The surface this antibody Fv covers is centred on a largely hydrophobic loop between two helices, with a neighbouring strand and several acidic side chains around the rim. It belongs to a ribonuclease R winged-helix domain-containing protein from Halobacteria. Every structure and binding outcome described here comes from computational prediction, and none has been measured.

The target sequence is: MRKRANWMNEKDDIILELLQETGLALPVTPIHENLRLQGYDFTRRTVRRRLKRLESHGLVNSLLGEKGYYQISDIGEAYLIGDLDVSKLDSSEDSS

The starting Fv is: VH: QITLKESGPTLVKPTQTLTLTCTFSGFSLTTKGYLESWIRQPPGKALEWLASINYKDGKFYNPSLKSRLTVTKDTSKNQVVLTMTNMDPVDTATYYCARIKYPFSIYWGQGTLVTVSS VL: DIQMTQSPSSLSTSVGDRVTITCRASQDISNYLAWYQQKPGKAPKLLIYDASSLQSGVASRFSGSGSGTDFTFTISSLQPEDVATYFCQQFVTLSFTFGQGTKLEIK

Modelled complex:
């Protein structure tokens, strides 16, 4: 089972699972709308904030320059299947 | 040079199961960032998305048709297969396979007309 | 599902004329809209993505504008090779939906 880092919550899992299930690079608005269709009610602003945090820890990649398309990274995939050492995500050293 | 080619029956009787195969060349089905899809177009009508499958075998179905659809992938043959049960004359359409790369484009096959009649 | 409504359903005009086709979404789709050209017996060809971005290799006489729910596709000067059906597609949701198309003919 995956273990969340101390800064993560269940919304991060939900976002990462959507990105893994689609395999696509998606902008904030499409991510938000597809989560709404699945019955999740957290806001577009929340999706944007979680994506930025996930990106800063390397769990998603931002593609197409500044267009804000997000794709799950290999690290994010490893997190979802429980293969990631989450202690590296709790450290400020992961900010690089 | 990416190519997509649909193959399968062109005539199906009502209640039968349709099986269509899309053979891809010029790329691998294991590449992240793409969604291999089936889209159909009844004569003179709008396109309708049916199903998609991703690089890790994640599957998506049009909710109105989900109970009738199965999409699978054989990476070693570079093939994606659509199965649609309980065909009806209203399902007569050109069936396209496609490869979706968000946000830019869909790479389309040439399509195959499937006629459903007695 | 997000419904896409096009207008007009058909259009007959002359070479050199300006052509305008509209597409309306049943909800706000921001700029996540594409325009396609489809000739008889052929697969659709993407012309415009993100409402207004011209796809590589597409002639500059094609353009798109709009955001939210109302979108416009324009051919600035119709050429004989532009006879086709044109349709829009939303891609804000992964349950992609398409407009019913506008058949364009030359008088």
């Amino acid at each position: 089972m995956r273990k969340r880092a101390n800064w993560m919550n269940e919304k991060d899992d939900i976002i990462l699972e959507l990105l893994q299930e689609t395999g696509l690079a998606l902008p904030v608005t499409p991510i938000h709308e597809n989560l709404r269709l699945q019955g999740y009610d957290f806001t577009r602003r929340t999706v944007r904030r979680r994506l930025k945090r996930l990106e800063s820890h390397g769990l998603v990649n931002s593609l197409l320059g500044e267009k804000g398309y997000y794709q799950i990274s290999d690290i994010g995939e490893a997190y979802l299947i429980g293969d990631l050492d989450v202690s590296k995500l709790d450290s400020s050293e992961d900010s690089s | 040079q990416i190519t997509l080619k649909e193959s399968g029956p062109t005539l199906v009787k009502p209640t039968q199961t349709l099986t269509l195969t899309c053979t891809f060349s010029g790329f691998s089905l294991t590449t992240k960032g793409y969604l291999e899809s089936w889209i159909r177009q009844p004569p003179g009508k709008a396109l309708e998305w049916l199903a998609s499958i991703n690089y890790k075998d994640g599957k998506f179905y049009n909710p109105s048709l989900k109970s009738r659809l199965t999409v699978t992938k054989d990476t070693s043959k570079n093939q994606v297969v659509l199965t649609m049960t309980n065909m009806d004359p209203v399902d007569t359409a050109t069936y396209y396979c496609a490869r979706i790369k968000y946000p830019f484009s869909i790479y389309w096959g040439q399509g195959t007309l499937v006629t459903v009649s007695s | 599902d997000i419904q896409m409504t096009q207008s007009p359903s058909s259009l007959s005009t002359s070479v050199g004329d300006r052509v305008t086709i509209t597409c309306r979404a049943s909800q706000d789709i921001s700029n996540y809209l594409a325009w396609y050209q489809q000739k008889p017996g052929k697969a659709p060809k993407l012309l415009i993505y993100d409402a207004s971005s011209l796809q590589s290799g597409v002639a500059s006489r094609f353009s798109g504008s709009g955001s939210g729910t109302d979108f416009t596709f324009t051919i600035s000067s119709l050429q004989p090779e532009d006879v086709a059906t044109y349709f829009c597609q939303q891609f804000v949701t992964l349950s992609f939906t398409f407009g019913q198309g506008t058949k364009l003919e030359i008088k």

Binder residues carry the label HC or LC for the heavy or light chain, and unlabelled residues are the target's. Numbering runs sequentially along each chain and follows no antibody scheme.

In the starting model, CDR-H1 and CDR-H3 lie over the central loop, from G23 to L26, while HC K32 reaches across to D74 and E77. CDR-H2 meets the helix end at Q20 to T22 and also contacts E77. The light chain mainly covers the helix beyond the loop, from T29 to L37.

The first mutant combines HC P103V with LC V92N and ranks about level with the start. In CDR-H3, the proline rests against L64 and Y69, whereas the valine only grazes L24 and L26. The loop compensates, it seems: HC Y102 moves from L24 and L26 to A25 and L64, and HC F104 picks up Y69. In CDR-L3, the asparagine keeps the backbone hydrogen bond to N34 but gives up the packing against T29, P30 and E33. The start remains the running best.

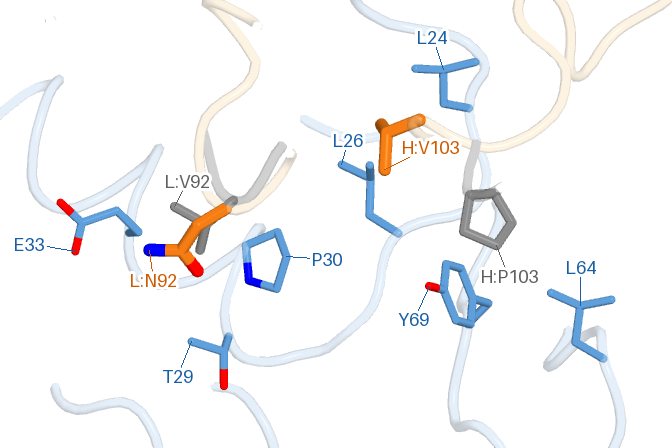
LC V92N and HC P103V near target L24, L26, T29, P30, E33, L64 and Y69, with old side chains in gray, new ones in orange and target residues in blue. Only one of the repeated predictions is pictured each time, with dashes for its possible hydrogen bonds; a bond that most other predictions lack is treated as absent in the text.

LC V92I is predicted to be tolerated, without a gain. Isoleucine still lies against P30 and E33 and keeps the backbone bond to N34, though it no longer meets T29. Another beta-branched hydrophobic residue apparently does much the same job on this helix.

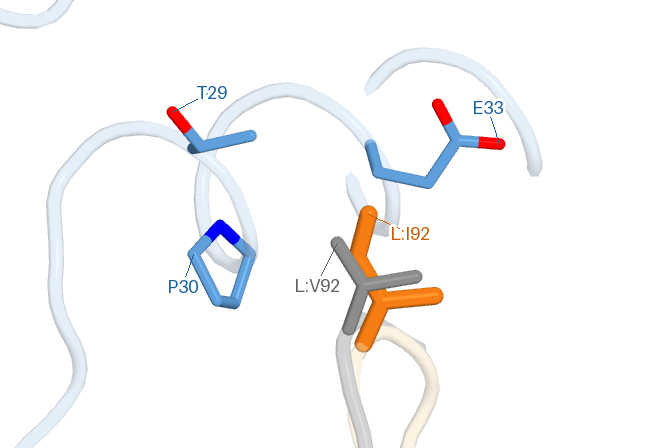
LC V92I beside target T29, P30 and E33.

With HC N54H and LC Q27W together, predicted affinity is lower. The CDR-H2 asparagine hydrogen-bonds to the backbone of Q20 and E21, and histidine retains only the Q20 bond while leaning on T22 and G23. In CDR-L1, tryptophan trades the glutamine's hydrogen bond to E33 for packing against R36 and L37. Both replacements add bulk at the expense of a polar contact, so either could be responsible.

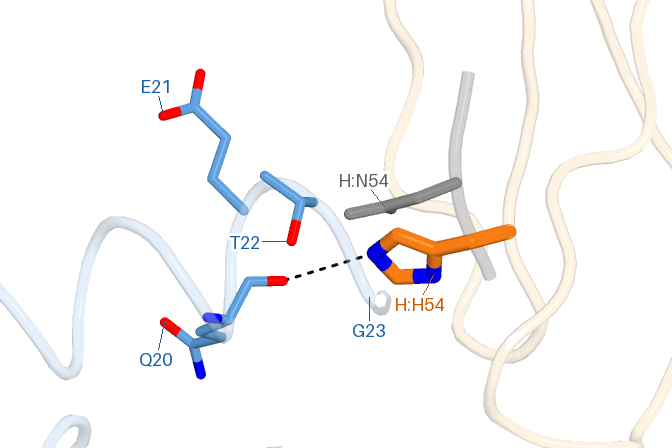
HC N54H with target Q20, E21, T22 and G23.

LC V92Y ranks worse than the running best. Tyrosine still contacts T29 and E33, but the P30 packing and the backbone hydrogen bond to N34 are gone. The tolerated asparagine and isoleucine mutants both keep that bond, which suggests that the large ring costs affinity in the model by displacing the CDR-L3 main chain.

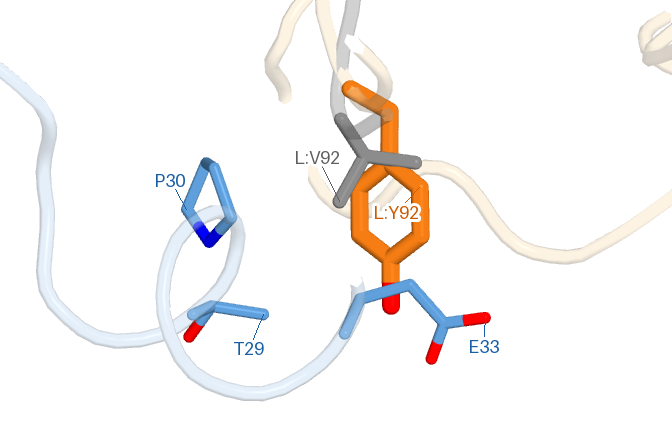
LC V92Y against target T29, P30 and E33.

Further along the same loop, LC L94P is predicted to be damaging. Proline sits against T22 as the leucine does, but the backbone hydrogen bond from this position to N34 disappears. Proline has no amide hydrogen to donate and restricts the main chain, a likely explanation that again points to N34 as an anchor.

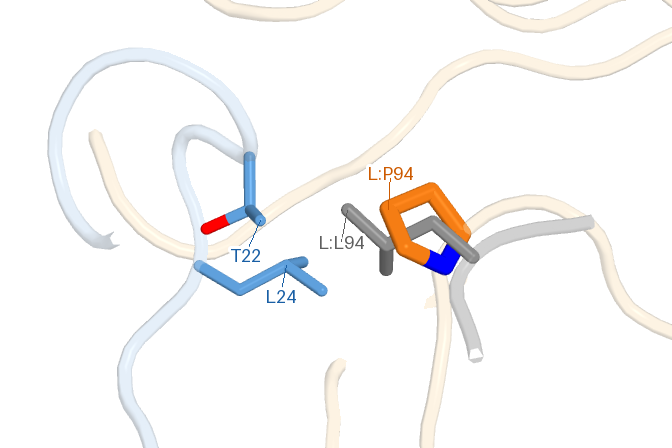
LC L94P near target T22 and L24, with the old binder laid onto the new pose.

LC T93I leaves predicted affinity essentially unchanged. The threonine rests on L37, and isoleucine extends that contact to E33, while HC P103 slips off L64. The hydroxyl appears dispensable, and the added hydrophobic surface brings no net benefit.

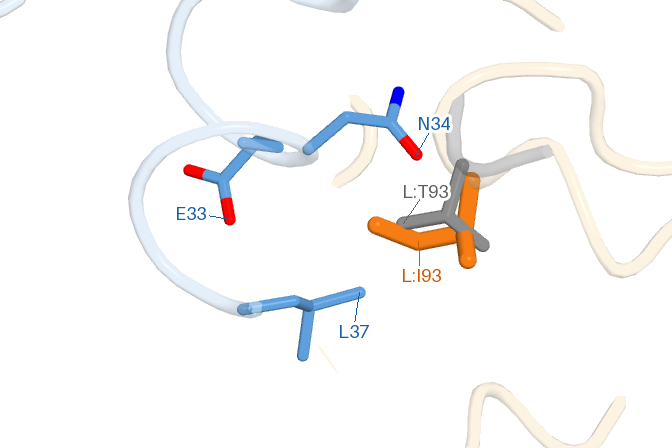
LC T93I alongside target E33, N34 and L37.

The mutant carrying LC F91Y ranks better and becomes the running best. The phenylalanine only brushes P30, and the tyrosine has no consistent contact with the target at all. The differences lie nearby: LC L94 now also packs against L24, and HC P103 shifts from L64 to E66. The effect is therefore probably indirect, with the added hydroxyl perhaps adjusting how CDR-L3 and CDR-H3 sit together.

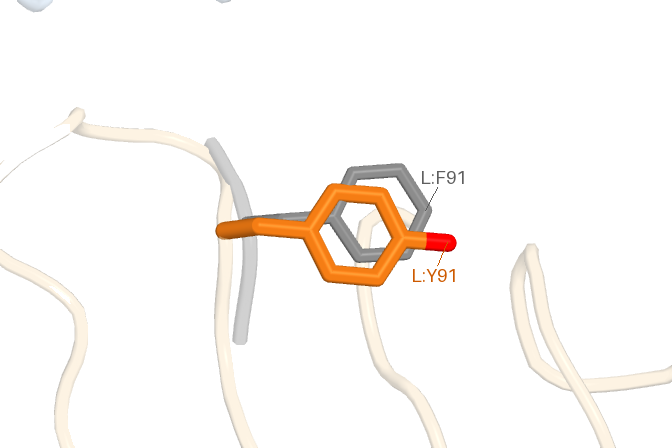
LC F91Y, with no target residue close enough to be drawn.

On this new background, LC S52T makes no appreciable difference to the ranking. Neither serine nor threonine engages the target from this CDR-L2 position, so the extra methyl group has little to act on.

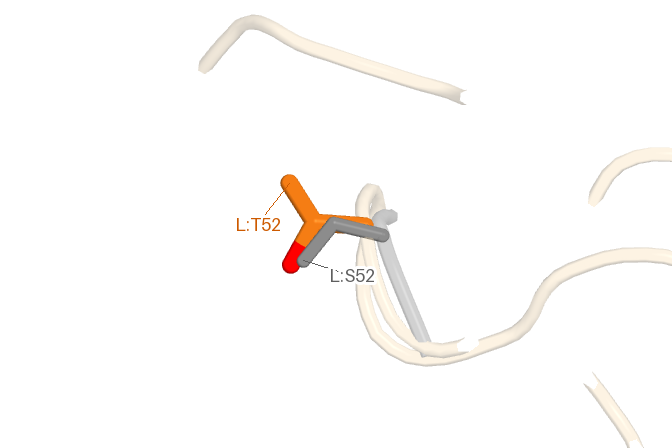
LC S52T, shown without target residues because none lies close enough.

HC I100L is predicted to be neutral. This CDR-H3 residue makes only glancing contact with L24 before and after the replacement. Moving the branch point preserves size and hydrophobicity, and the interface appears indifferent to it.

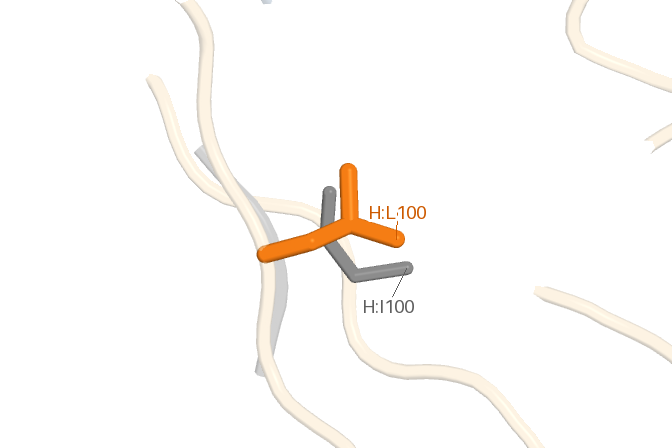
HC I100L, with no target residue within drawing range.

Predicted affinity is far lower when HC K56N is paired with LC L94K. In CDR-H2, the salt bridge to E77 is lost, and the asparagine hardly reaches Q20. In CDR-L3, lysine keeps the backbone bond to N34 and forms a salt bridge with E21, but abandons the leucine's packing against T22 and L24. A charge is plausibly a poor substitute at that hydrophobic spot, even with a partner available, although this mutant cannot separate the two replacements.

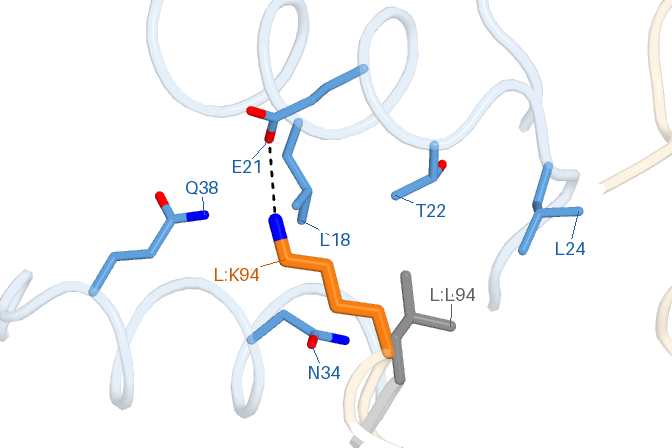
LC L94K among target L18, E21, T22, L24, N34 and Q38.

The combination of HC E36L and HC F60M is predicted to be advantageous, and both are carried forward. The contacts do not explain the gain. HC position 36 stays clear of the target with either side chain, the methionine only skims E21 and T22 where the phenylalanine packs against them, and HC K56 loses its salt bridge to E77. Leucine may suit the interior of the Fv better than a charged glutamate, but neither replacement is tested alone. The result does show that a design can rank well without the HC K56 salt bridge.

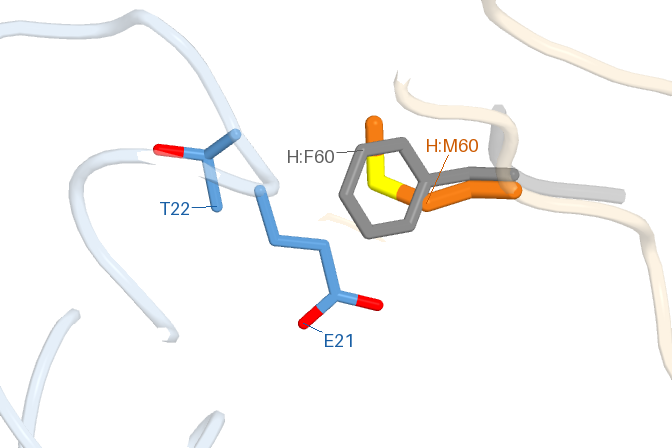
HC F60M next to target E21 and T22.

Adding HC N54S gives higher predicted affinity, and this replacement joins the running best. On this background the asparagine hydrogen-bonds to the backbone of Q20, E21 and T22 and lies against T22 and G23. Serine keeps just the E21 bond and the T22 contact, but other residues close in: HC K32 on G23, HC Y55 on Q20 and LC L94 on N34. A smaller polar side chain may let the Fv settle more snugly over the helix end, which would also fit the poorer ranking of the mutant with histidine here.

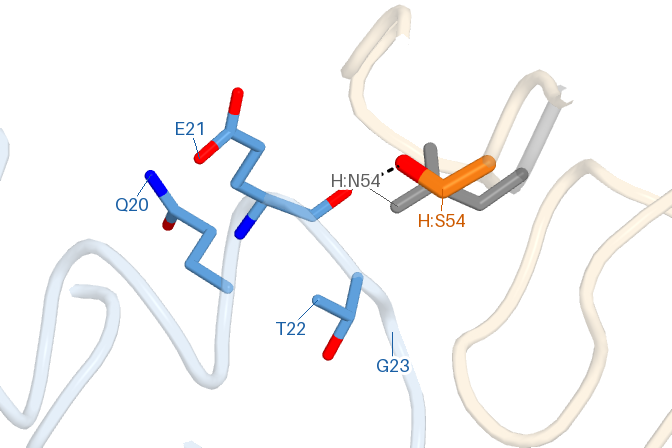
HC N54S with target Q20, E21, T22 and G23.

HC G58A with LC Y32F ranks about the same as the running best. The alanine's methyl group turns a marginal CDR-H2 contact with E21 into real packing, while HC M60 loses its contact with T22. In CDR-L1, phenylalanine covers P27, T29 and P30 just as tyrosine does, suggesting that the ring is what this proline-rich patch needs.

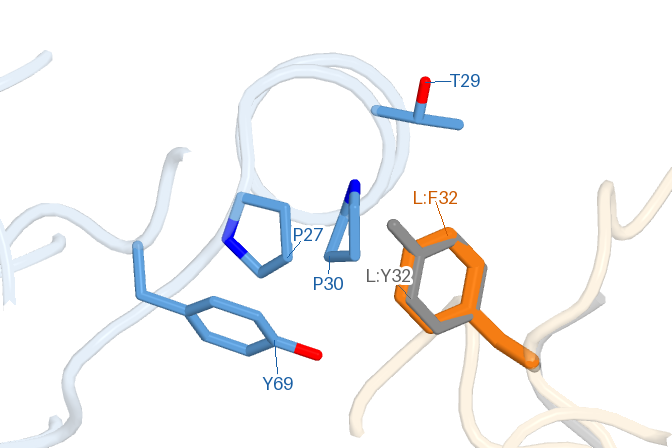
LC Y32F near target P27, T29, P30 and Y69.

HC K32R is predicted to be tolerated but offers no advantage. Arginine reproduces the lysine's packing against G23 and Q71, its hydrogen bond to the I72 backbone and its salt bridges with D74 and E77. It also spreads onto I72 and S73, but lysine seems already to supply what this site can use.

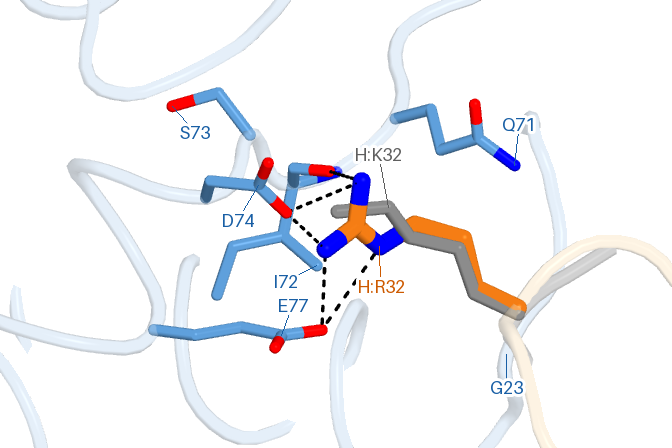
HC K32R among target G23, Q71, I72, S73, D74 and E77.

Predicted affinity holds steady with HC Y102M. Methionine takes over the tyrosine's contacts with L24, L26 and Y69 and adds A25, while HC K32 eases away from G23 and LC L94 loses its packing against N34. A flexible hydrophobic chain apparently serves the central loop as well as an aromatic ring.

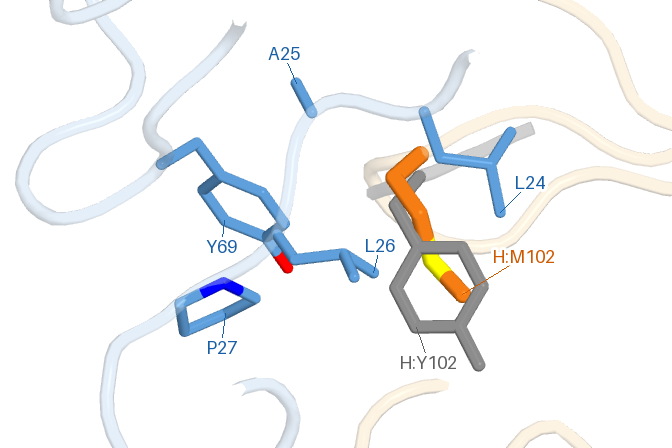
HC Y102M over target L24, A25, L26, P27 and Y69.

Combining HC L35Y with HC Y102M also leaves the ranking about where it is. The methionine makes the same contacts as it does alone. In CDR-H1, tyrosine keeps the leucine's contact with L24 and reaches T22, which HC M60 gives up, so the change may simply hand that surface from one residue to another.

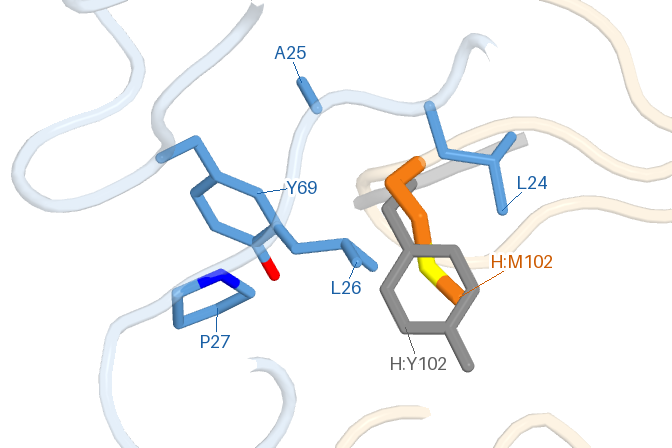
HC Y102M in the double mutant, with target L24, A25, L26, P27 and Y69.

HC K56H ranks on a par with the running best. By now the lysine lies against Q20 instead of pairing with E77, and histidine keeps that packing while adding a hydrogen bond to Q20. Such a bond at the rim probably competes with water, which would explain why it earns so little.

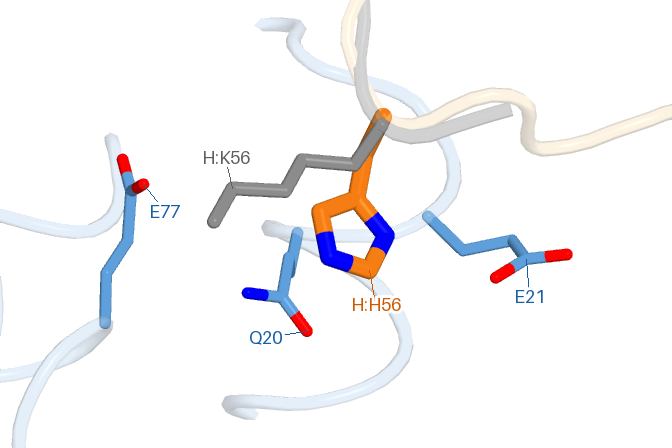
HC K56H beside target Q20, E21 and E77.

Together, HC K32H and LC T93V are predicted to be tolerated, with no improvement. Histidine retains the G23 and Q71 packing and the bond to the I72 backbone, but forms neither salt bridge with D74 or E77. Valine adds E33 and N34 to the threonine's L37 contact, and LC Q27 loses its hydrogen bond to E33. Either those salt bridges contribute less than their appearance suggests, or the valine's extra packing offsets their loss.

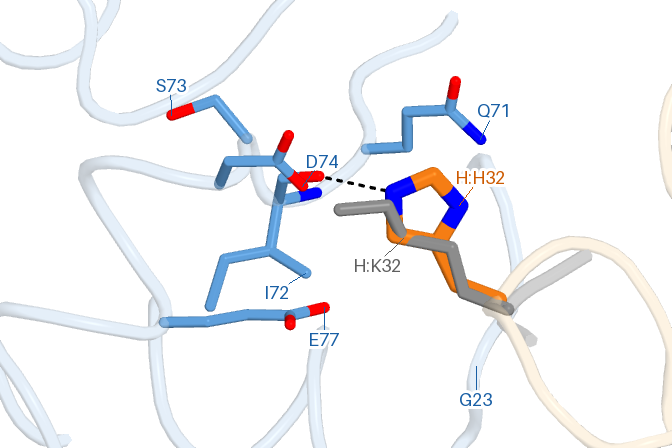
HC K32H among target G23, Q71, I72, S73, D74 and E77.

The best design overall carries LC F91Y, HC E36L, HC F60M and HC N54S. It ranks far better than the start, and its interface is predicted with confidence.

Its sequence is: VH: QITLKESGPTLVKPTQTLTLTCTFSGFSLTTKGYLLSWIRQPPGKALEWLASISYKDGKMYNPSLKSRLTVTKDTSKNQVVLTMTNMDPVDTATYYCARIKYPFSIYWGQGTLVTVSS VL: DIQMTQSPSSLSTSVGDRVTITCRASQDISNYLAWYQQKPGKAPKLLIYDASSLQSGVASRFSGSGSGTDFTFTISSLQPEDVATYFCQQYVTLSFTFGQGTKLEIK

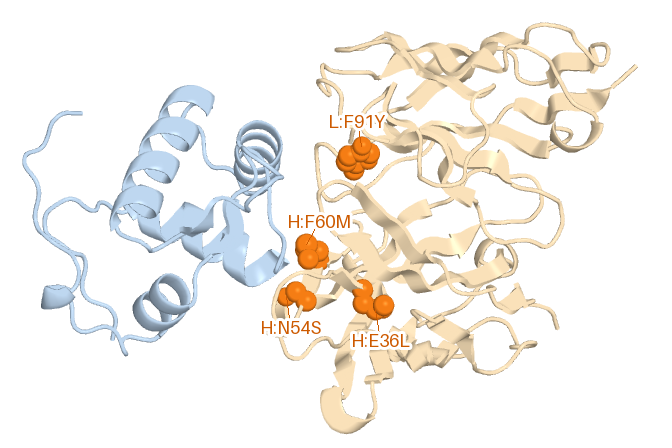
The whole final complex, with the target in pale blue, the binder in pale orange and the side chains that differ from the start as orange spheres.

Against this target, the predictions favor hydrophobic cover for the central loop, with hydrogen bonds involving the main chain on either side. HC L35, HC Y102 and LC L94 surround L24, and methionine can stand in at HC 102. An aromatic ring at LC 32 covers P27, T29 and P30. HC G33 bonds backbone to backbone with G23, and HC 32 accepts lysine, arginine or histidine, each of which reaches the I72 backbone. On the other side, the main chain at LC 92 and LC 94 holds N34, best served by a compact residue such as valine at the former and by leucine at the latter.

The predictions also favor a small polar serine at HC 54 and, with little direct contact, tyrosine at LC 91 and the pairing of HC L36 with HC M60. Extra contacts around the rim generally bring little. The things to avoid are a bulky ring at LC 92, proline at LC 94 and, on the less certain evidence of paired replacements, a charge at LC 94 or added bulk at HC 54 and LC 27.